Nanobody variants against ClpS

The target is the bacterial ATP-dependent Clp protease adapter protein ClpS.

Target sequence: MANDPREREDHEGDLATQKKRKVEKVRRYKVLLHNDNYTTMEFVVLVLVKFFHRTDTEATHIMLSVHHKGSGVAGVYTKDVAETKVTQVQSFARQHGMPLRLSAEPE

Starting nanobody, numbered sequentially rather than by an antibody scheme: EVQLVESGGGLVQPGGSLTLSCAASGFTSSIDAMAWYRQAPGKKRELVAFILRSGITEYMDSVKGRFTISRDNAKNSVYLQMNSLRAEDTAVYYCAASSSLNRADSWGQGTLVTVSS

In silico complex, binder last:
């Protein structure tokens, strides 16, 4: 019947889809900046102000986190916005000769 | 390829003031940022103050309002004005310069600051 464990596995797709939709509805994504040997600190501060609307102080703290810890959180957004930020900023970086890498990860 | 020479350390009484100086030479056009770090005996080296070529600055919380970092781009020099000094400010102070986000910093030799009665 409906409560048979084997039938439950067949309906796991519906439950997993509901859990997936529930997670996606409430889940936010961190946009991370990653260190590298060629991007300048000044450029990272510029990016954080221009694309992530950080104050100079916030941008400097995030940049220093990248320098000292290997990465820093530029902002937290919905999945689509976070992925758009990654693409935009990496494209801007390449136009300026910077290999800056970003990623979007669930919060 | 960047050499850093610090000066201005010494013995000072609590509440006193001191100015540290750091002159950069060599391939100075590569300098992105300059900073002061300090290391007290038995403690890890910690960032005290930081300055970008544009003049943007940042400070560790315990020195905000007491210390001022500044930069003279024409002289390739960075300064740390230390006011209202406390015993806990006693440390060797190091000048550092960075050329990029993850490249290893260039370091000066260090200058000792002792705050004692």

Every structure and every change in binding here is a prediction, not a measurement.

1. The swap is E58Y in the binder's CDR2, where the glutamate lies against target T60 and H61 and hydrogen bonds to H61. Introduce E58Y and what you get is a predicted improvement in binding over the starting design. The tyrosine gives up the hydrogen bond but still touches both residues and reaches target L64. A ring probably covers this helix face better than a carboxylate does. This variant becomes the running best.

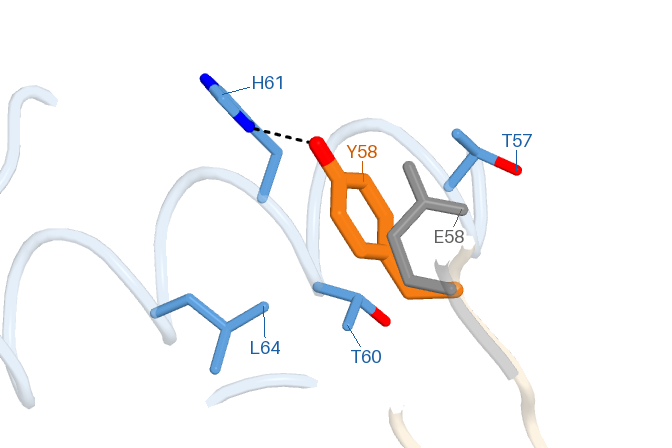
E58Y beside target T57, T60, H61 and L64, with the old side chain gray, the new one orange and target residues blue. In every panel, a dashed line is a polar contact in that particular model; only those that persist from model to model count as bonds in the text.

2. F50D in CDR2 comes with R103F in CDR3. Binder F50 rests on target M41, T60, M63 and L64, and binder R103 touches target N37. The pair vs. the running best in predicted binding: a large advantage to the running best. The variant cannot be placed reliably on the target. Putting a charge against a mostly hydrophobic patch is a likely cause, though R103F may contribute. Neither swap is kept.

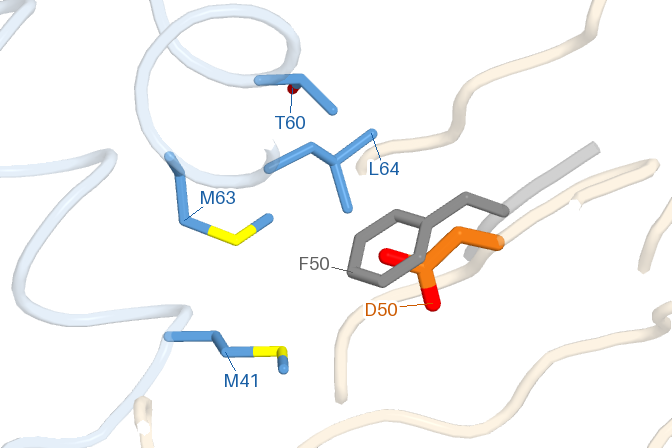
F50D with target M41, T60, M63 and L64.

3. L52A and L101V shorten two binder leucines. L52 in CDR2 touches target M41, E42 and V45. L101 in CDR3 sits among target N35, T39, V44, M63 and V66, with its backbone hydrogen bonded to target T39 and H67. In this mutant, predicted binding is greatly diminished. No dependable binding geometry emerges. The shorter side chains may leave hydrophobic surface unfilled at either site, and both are dropped.

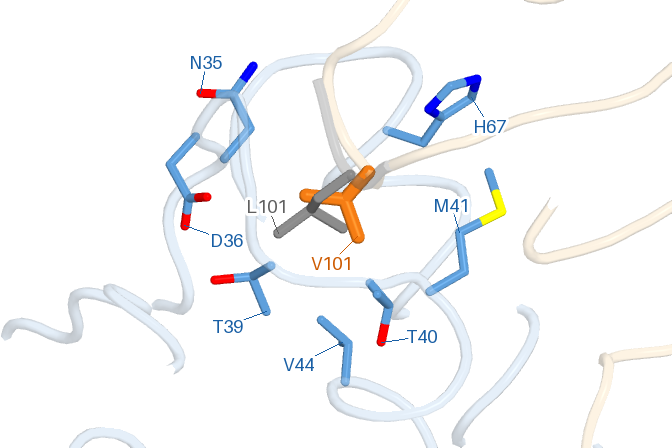
L101V with target N35, D36, T39, T40, M41, V44 and H67.

4. This variant combines S54R in CDR2 with S100H and L101F in CDR3. Binder S54 hydrogen bonds to target E42, binder S100 bonds to the backbone of target N37 and touches target Y38, and binder L101 occupies its pocket. For binding to the target, the trio is predicted to be strongly detrimental. Yet R54 forms a salt bridge with target E42, H100 lies against target N37 and Y38, and F101 adds target L100 to the leucine's contacts. Apart from the lost serine hydrogen bonds, the contacts offer little explanation. None of the swaps is kept.

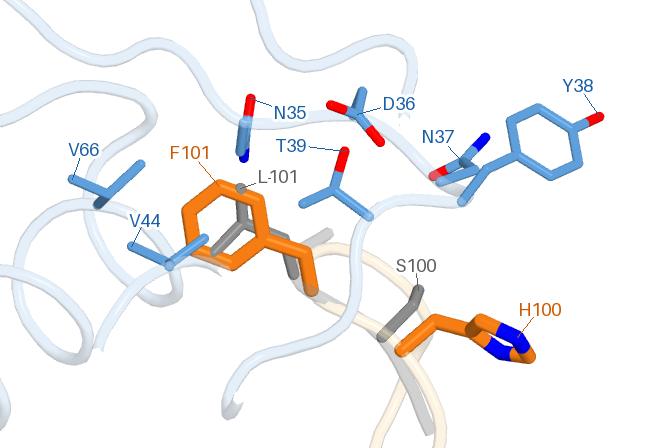
L101F and S100H with target N35, D36, N37, Y38, T39, V44 and V66.

5. L52Y, L101W and N102G go in together. Binder L52 covers target M41, E42 and V45, binder L101 sits in the pocket, and binder N102 hydrogen bonds to target N35, N37 and the D36 backbone. Introduce all three and the model gives an improvement in binding. W101 keeps the leucine's packing partners, adds target H34, M41, H67 and L100, and hydrogen bonds to the backbone of target M63. Y52 loses target V45, and G102 retains only the backbone bond. A better-filled pocket is a plausible reason, although no swap is isolated. All three carry forward.

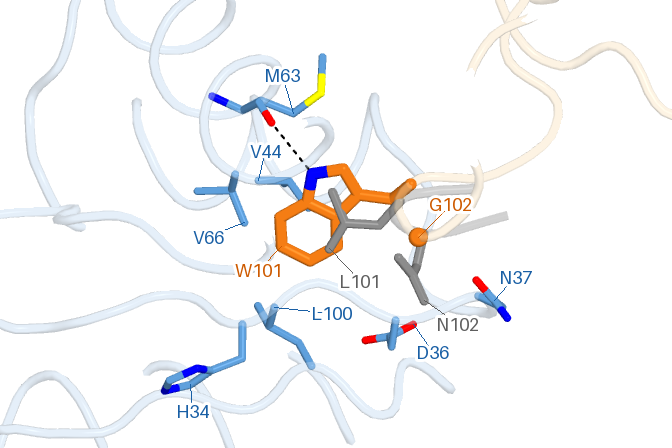
L101W and N102G with target H34, D36, N37, V44, M63, V66 and L100.

6. G102S adds a small side chain in CDR3, where the glycine makes just a backbone hydrogen bond with target D36. G102S vs. the running best in computed binding: advantage to the running best. The serine keeps that bond, touches target N35 and D36, and hydrogen bonds to target N37. These added contacts do not explain the decline, and G102 stays.

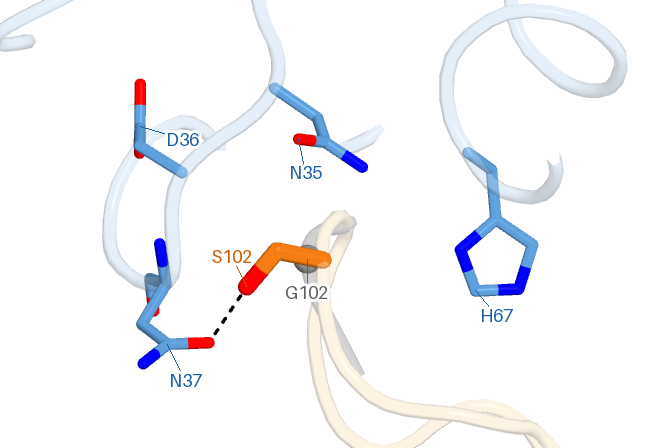
G102S with target N35, D36, N37 and H67.

7. Y59Q in CDR2 is paired with D105N in CDR3. Binder Y59 has no lasting contact with the target, while binder D105 touches and hydrogen bonds to target H67. The mutant's predicted binding is sharply diminished. Q59 stays out of contact, and N105 only grazes target M41 and E42. Binder S54 also loses its bond to target E42, and binder Y58 leaves target T60. Losing the H67 link may unsettle the interface, though an indirect effect of Y59Q is possible. Both are discarded.

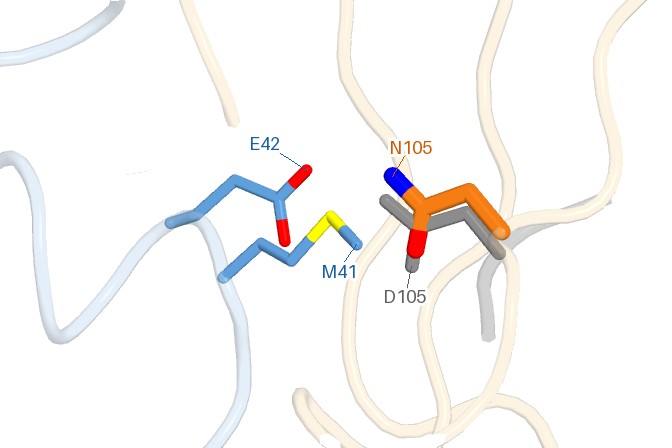
D105N with target M41 and E42, the old binder superimposed on the new pose.

8. Y59Q now comes with W101H. Binder Y59 is away from the interface, whereas W101 fills the pocket lined by target V44, M63, V66 and L100. For binding to the target, the pair is computed to be highly detrimental. The model finds no trustworthy arrangement of the complex. Histidine may be too small and polar for the pocket, but Y59Q has appeared in two steep declines and could share the blame. The running best is unchanged.

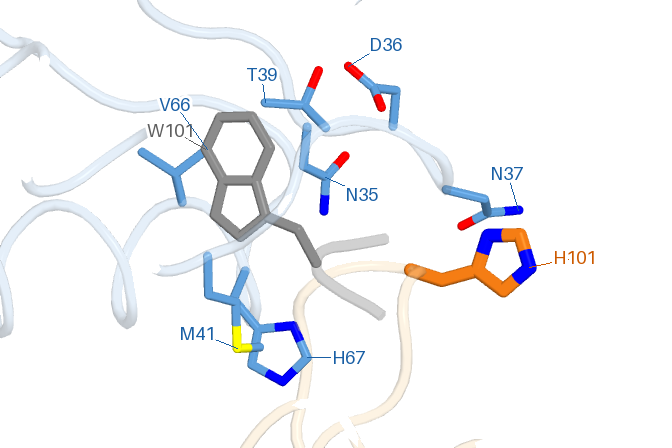
W101H with target N35, D36, N37, T39, M41, V66 and H67, the variant superimposed on the earlier design's pose.

9. F50I and Y52L replace two CDR2 rings with aliphatic side chains. In the running best, F50 touches target M63 and L64, and Y52 touches target M41 and E42. Introduce both and what you get is no real shift in predicted binding. I50 keeps only target L64, L52 trades target M41 for V45, and binder D32 picks up target T40, M41 and the E42 backbone. Hydrophobic character may matter more here than aromaticity. The swaps are not adopted.

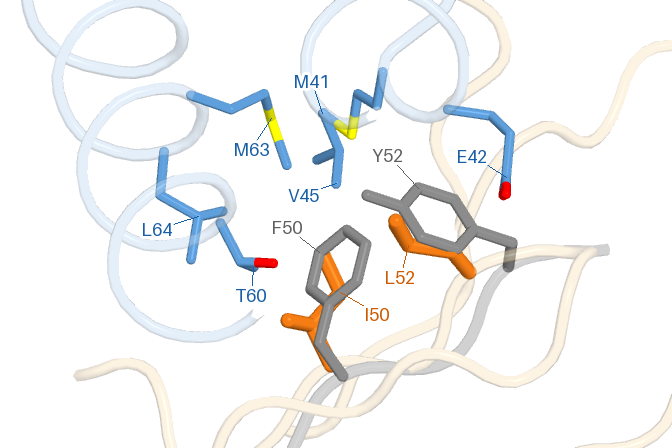
Y52L and F50I with target M41, E42, V45, T60, M63 and L64.

10. Y52F and Y59R change two CDR2 tyrosines, the first lying against target M41 and E42 and the second lacking a regular partner. This pair vs. the running best in modelled binding: advantage to the variant. F52 adds target M63, while R59 makes no persistent contact. Removing the hydroxyl may suit the nearby methionines, or the arginine may act indirectly. Both carry forward.

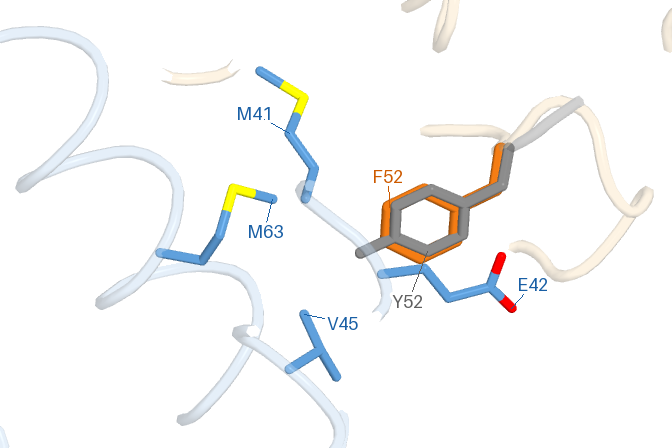
Y52F with target M41, E42, V45 and M63.

11. F52Y restores the hydroxyl, and S99P puts a proline in CDR3. Binder F52 touches target M41, E42 and M63, while binder S99 has no stable contact. In this mutant, predicted binding is enhanced. Y52 gives up target M63 and P99 stays off the target, but binder D32 and F50 both gain contact with target M41. Proline may stiffen the loop in a useful shape. With tyrosine back at 52, the net gain since variant 5 belongs to Y59R and S99P together, neither a steady contact. This variant becomes the running best.

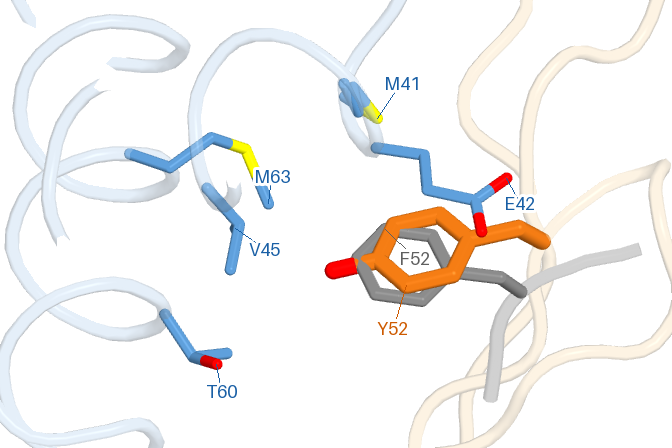
F52Y with target M41, E42, V45, T60 and M63.

12. D32E in CDR1 and S98R in CDR3 lengthen two binder residues that touch target M41, with D32 also hydrogen bonding to its backbone. For binding to the target, the combination is predicted to be severely detrimental. The complex is too uncertain for contacts to be read. Glutamate may overshoot the backbone bond, or arginine's charge may sit poorly beside the methionine. Neither is retained.

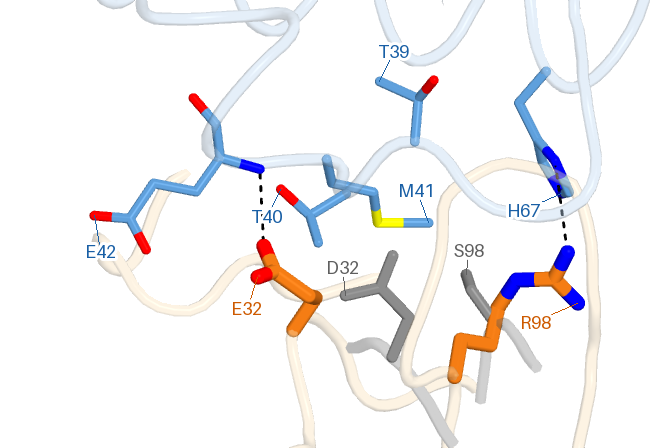
D32E and S98R with target T39, T40, M41, E42 and H67.

13. D105G removes a CDR3 side chain that rests on target H67 and hydrogen bonds to target H67 and H68. Introduce D105G and what you get is a large decline in predicted binding. The glycine only brushes H67. As a lone swap, this shows that the side chain matters in the model, probably as a polar anchor to the histidines. D105 stays.

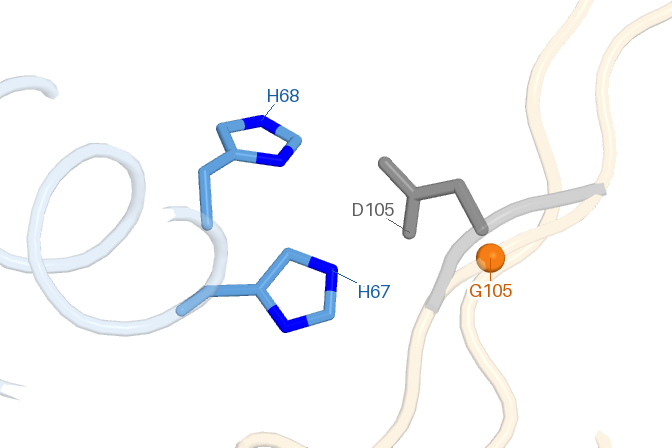
D105G with target H67 and H68.

14. S98F and G102K enlarge two CDR3 residues. S98 touches target M41, and G102 shares a backbone hydrogen bond with target D36. The pair vs. the running best in predicted binding: advantage to the variant. F98 spans target M41, L64 and H67, while K102 keeps the backbone bond and lies along target N35, D36 and N37. The ring plausibly buries more hydrophobic surface. The lysine's share is unclear, since serine also added contacts there and fared worse. Both carry forward.

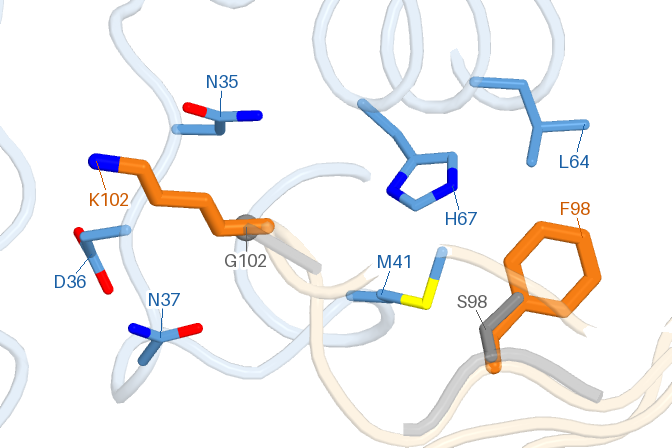
G102K and S98F with target N35, D36, N37, M41, L64 and H67.

15. Y58A comes with R103S. Binder Y58 now lies on target D56, T57 and T60 and hydrogen bonds to T57, while binder R103 only skims target N37 and H67. The mutant's computed binding is greatly diminished. A58 reaches only target T60, S103 has no lasting contact, and binder D32 and F50 lose their packing against target M41. Loss of the ring is the likelier cause, though it is not isolated. Both swaps are dropped.

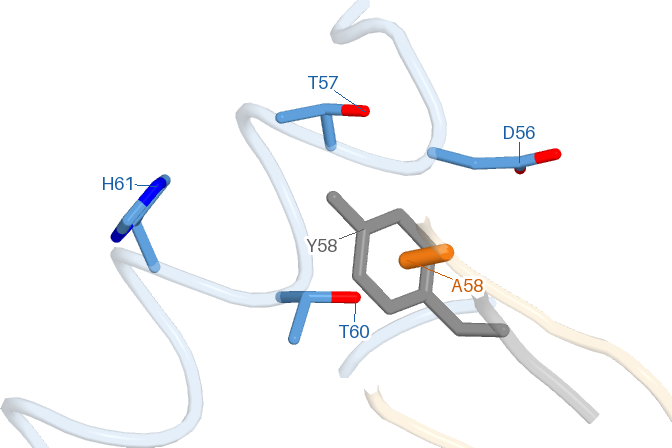
Y58A with target D56, T57, T60 and H61.

16. Y58F and D105T alter two binder side chains that hydrogen bond to target T57 and H67, respectively. For binding to the target, the pair is predicted to be about neutral. F58 loses its hydrogen bond but still covers target D56, T57 and T60, and T105 keeps the bond to H67. This suggests that the ring at 58 matters more than its hydroxyl, and the hydrogen bond at 105 more than the charge. The running best stands.

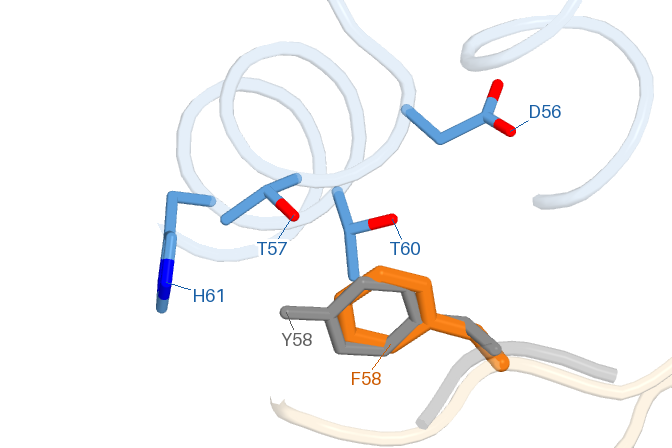
Y58F with target D56, T57, T60 and H61.

The overall best is variant 14, which differs from the start by L52Y, E58Y, Y59R, S98F, S99P, L101W and N102K. It is predicted to bind far better than the starting design, and its interface is modelled with confidence.

Final sequence: EVQLVESGGGLVQPGGSLTLSCAASGFTSSIDAMAWYRQAPGKKRELVAFIYRSGITYRMDSVKGRFTISRDNAKNSVYLQMNSLRAEDTAVYYCAAFPSWKRADSWGQGTLVTVSS

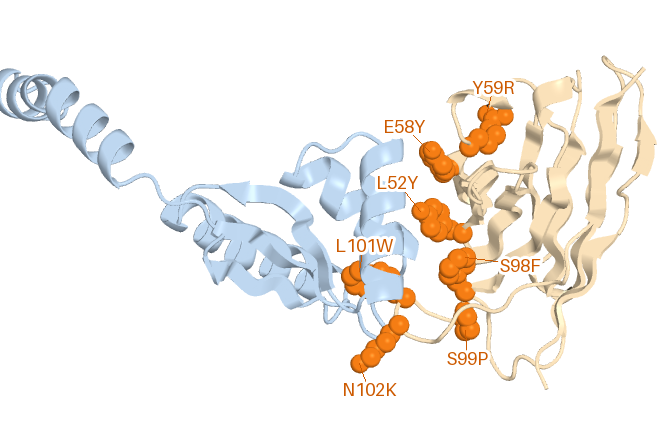
The whole final complex, with the target pale blue, the binder pale orange and side chains that differ from the start as orange spheres.

The predictions favor a binder that covers the hydrophobic surface around target M41, M63 and L64 and fills the pocket by target V44, V66 and L100. The best design does this with tryptophan at binder 101, phenylalanine at 98 and sizeable hydrophobic side chains at 50 and 52, though each was tested only alongside other swaps. Binder 58 favors an aromatic ring against the helix around target T60.

Among the polar contacts, the predictions favor a side chain at binder 105 that holds a hydrogen bond to target H67, as aspartate and threonine do. The best design also keeps binder D32 bonded to the backbone of target M41, binder S54 to target E42, binder S100 to target N37, and the backbone of binder K102 to target D36. Binder R59 and P99 appear to help jointly without steady contact.

The predictions argue against losing the H67 bond and, less certainly because those swaps came in groups, against a charge at binder 50 or 98 and small side chains at 52, 58 or 101. Extra contacts alone are a poor guide, since variants with a new salt bridge or hydrogen bond can still be predicted to bind worse.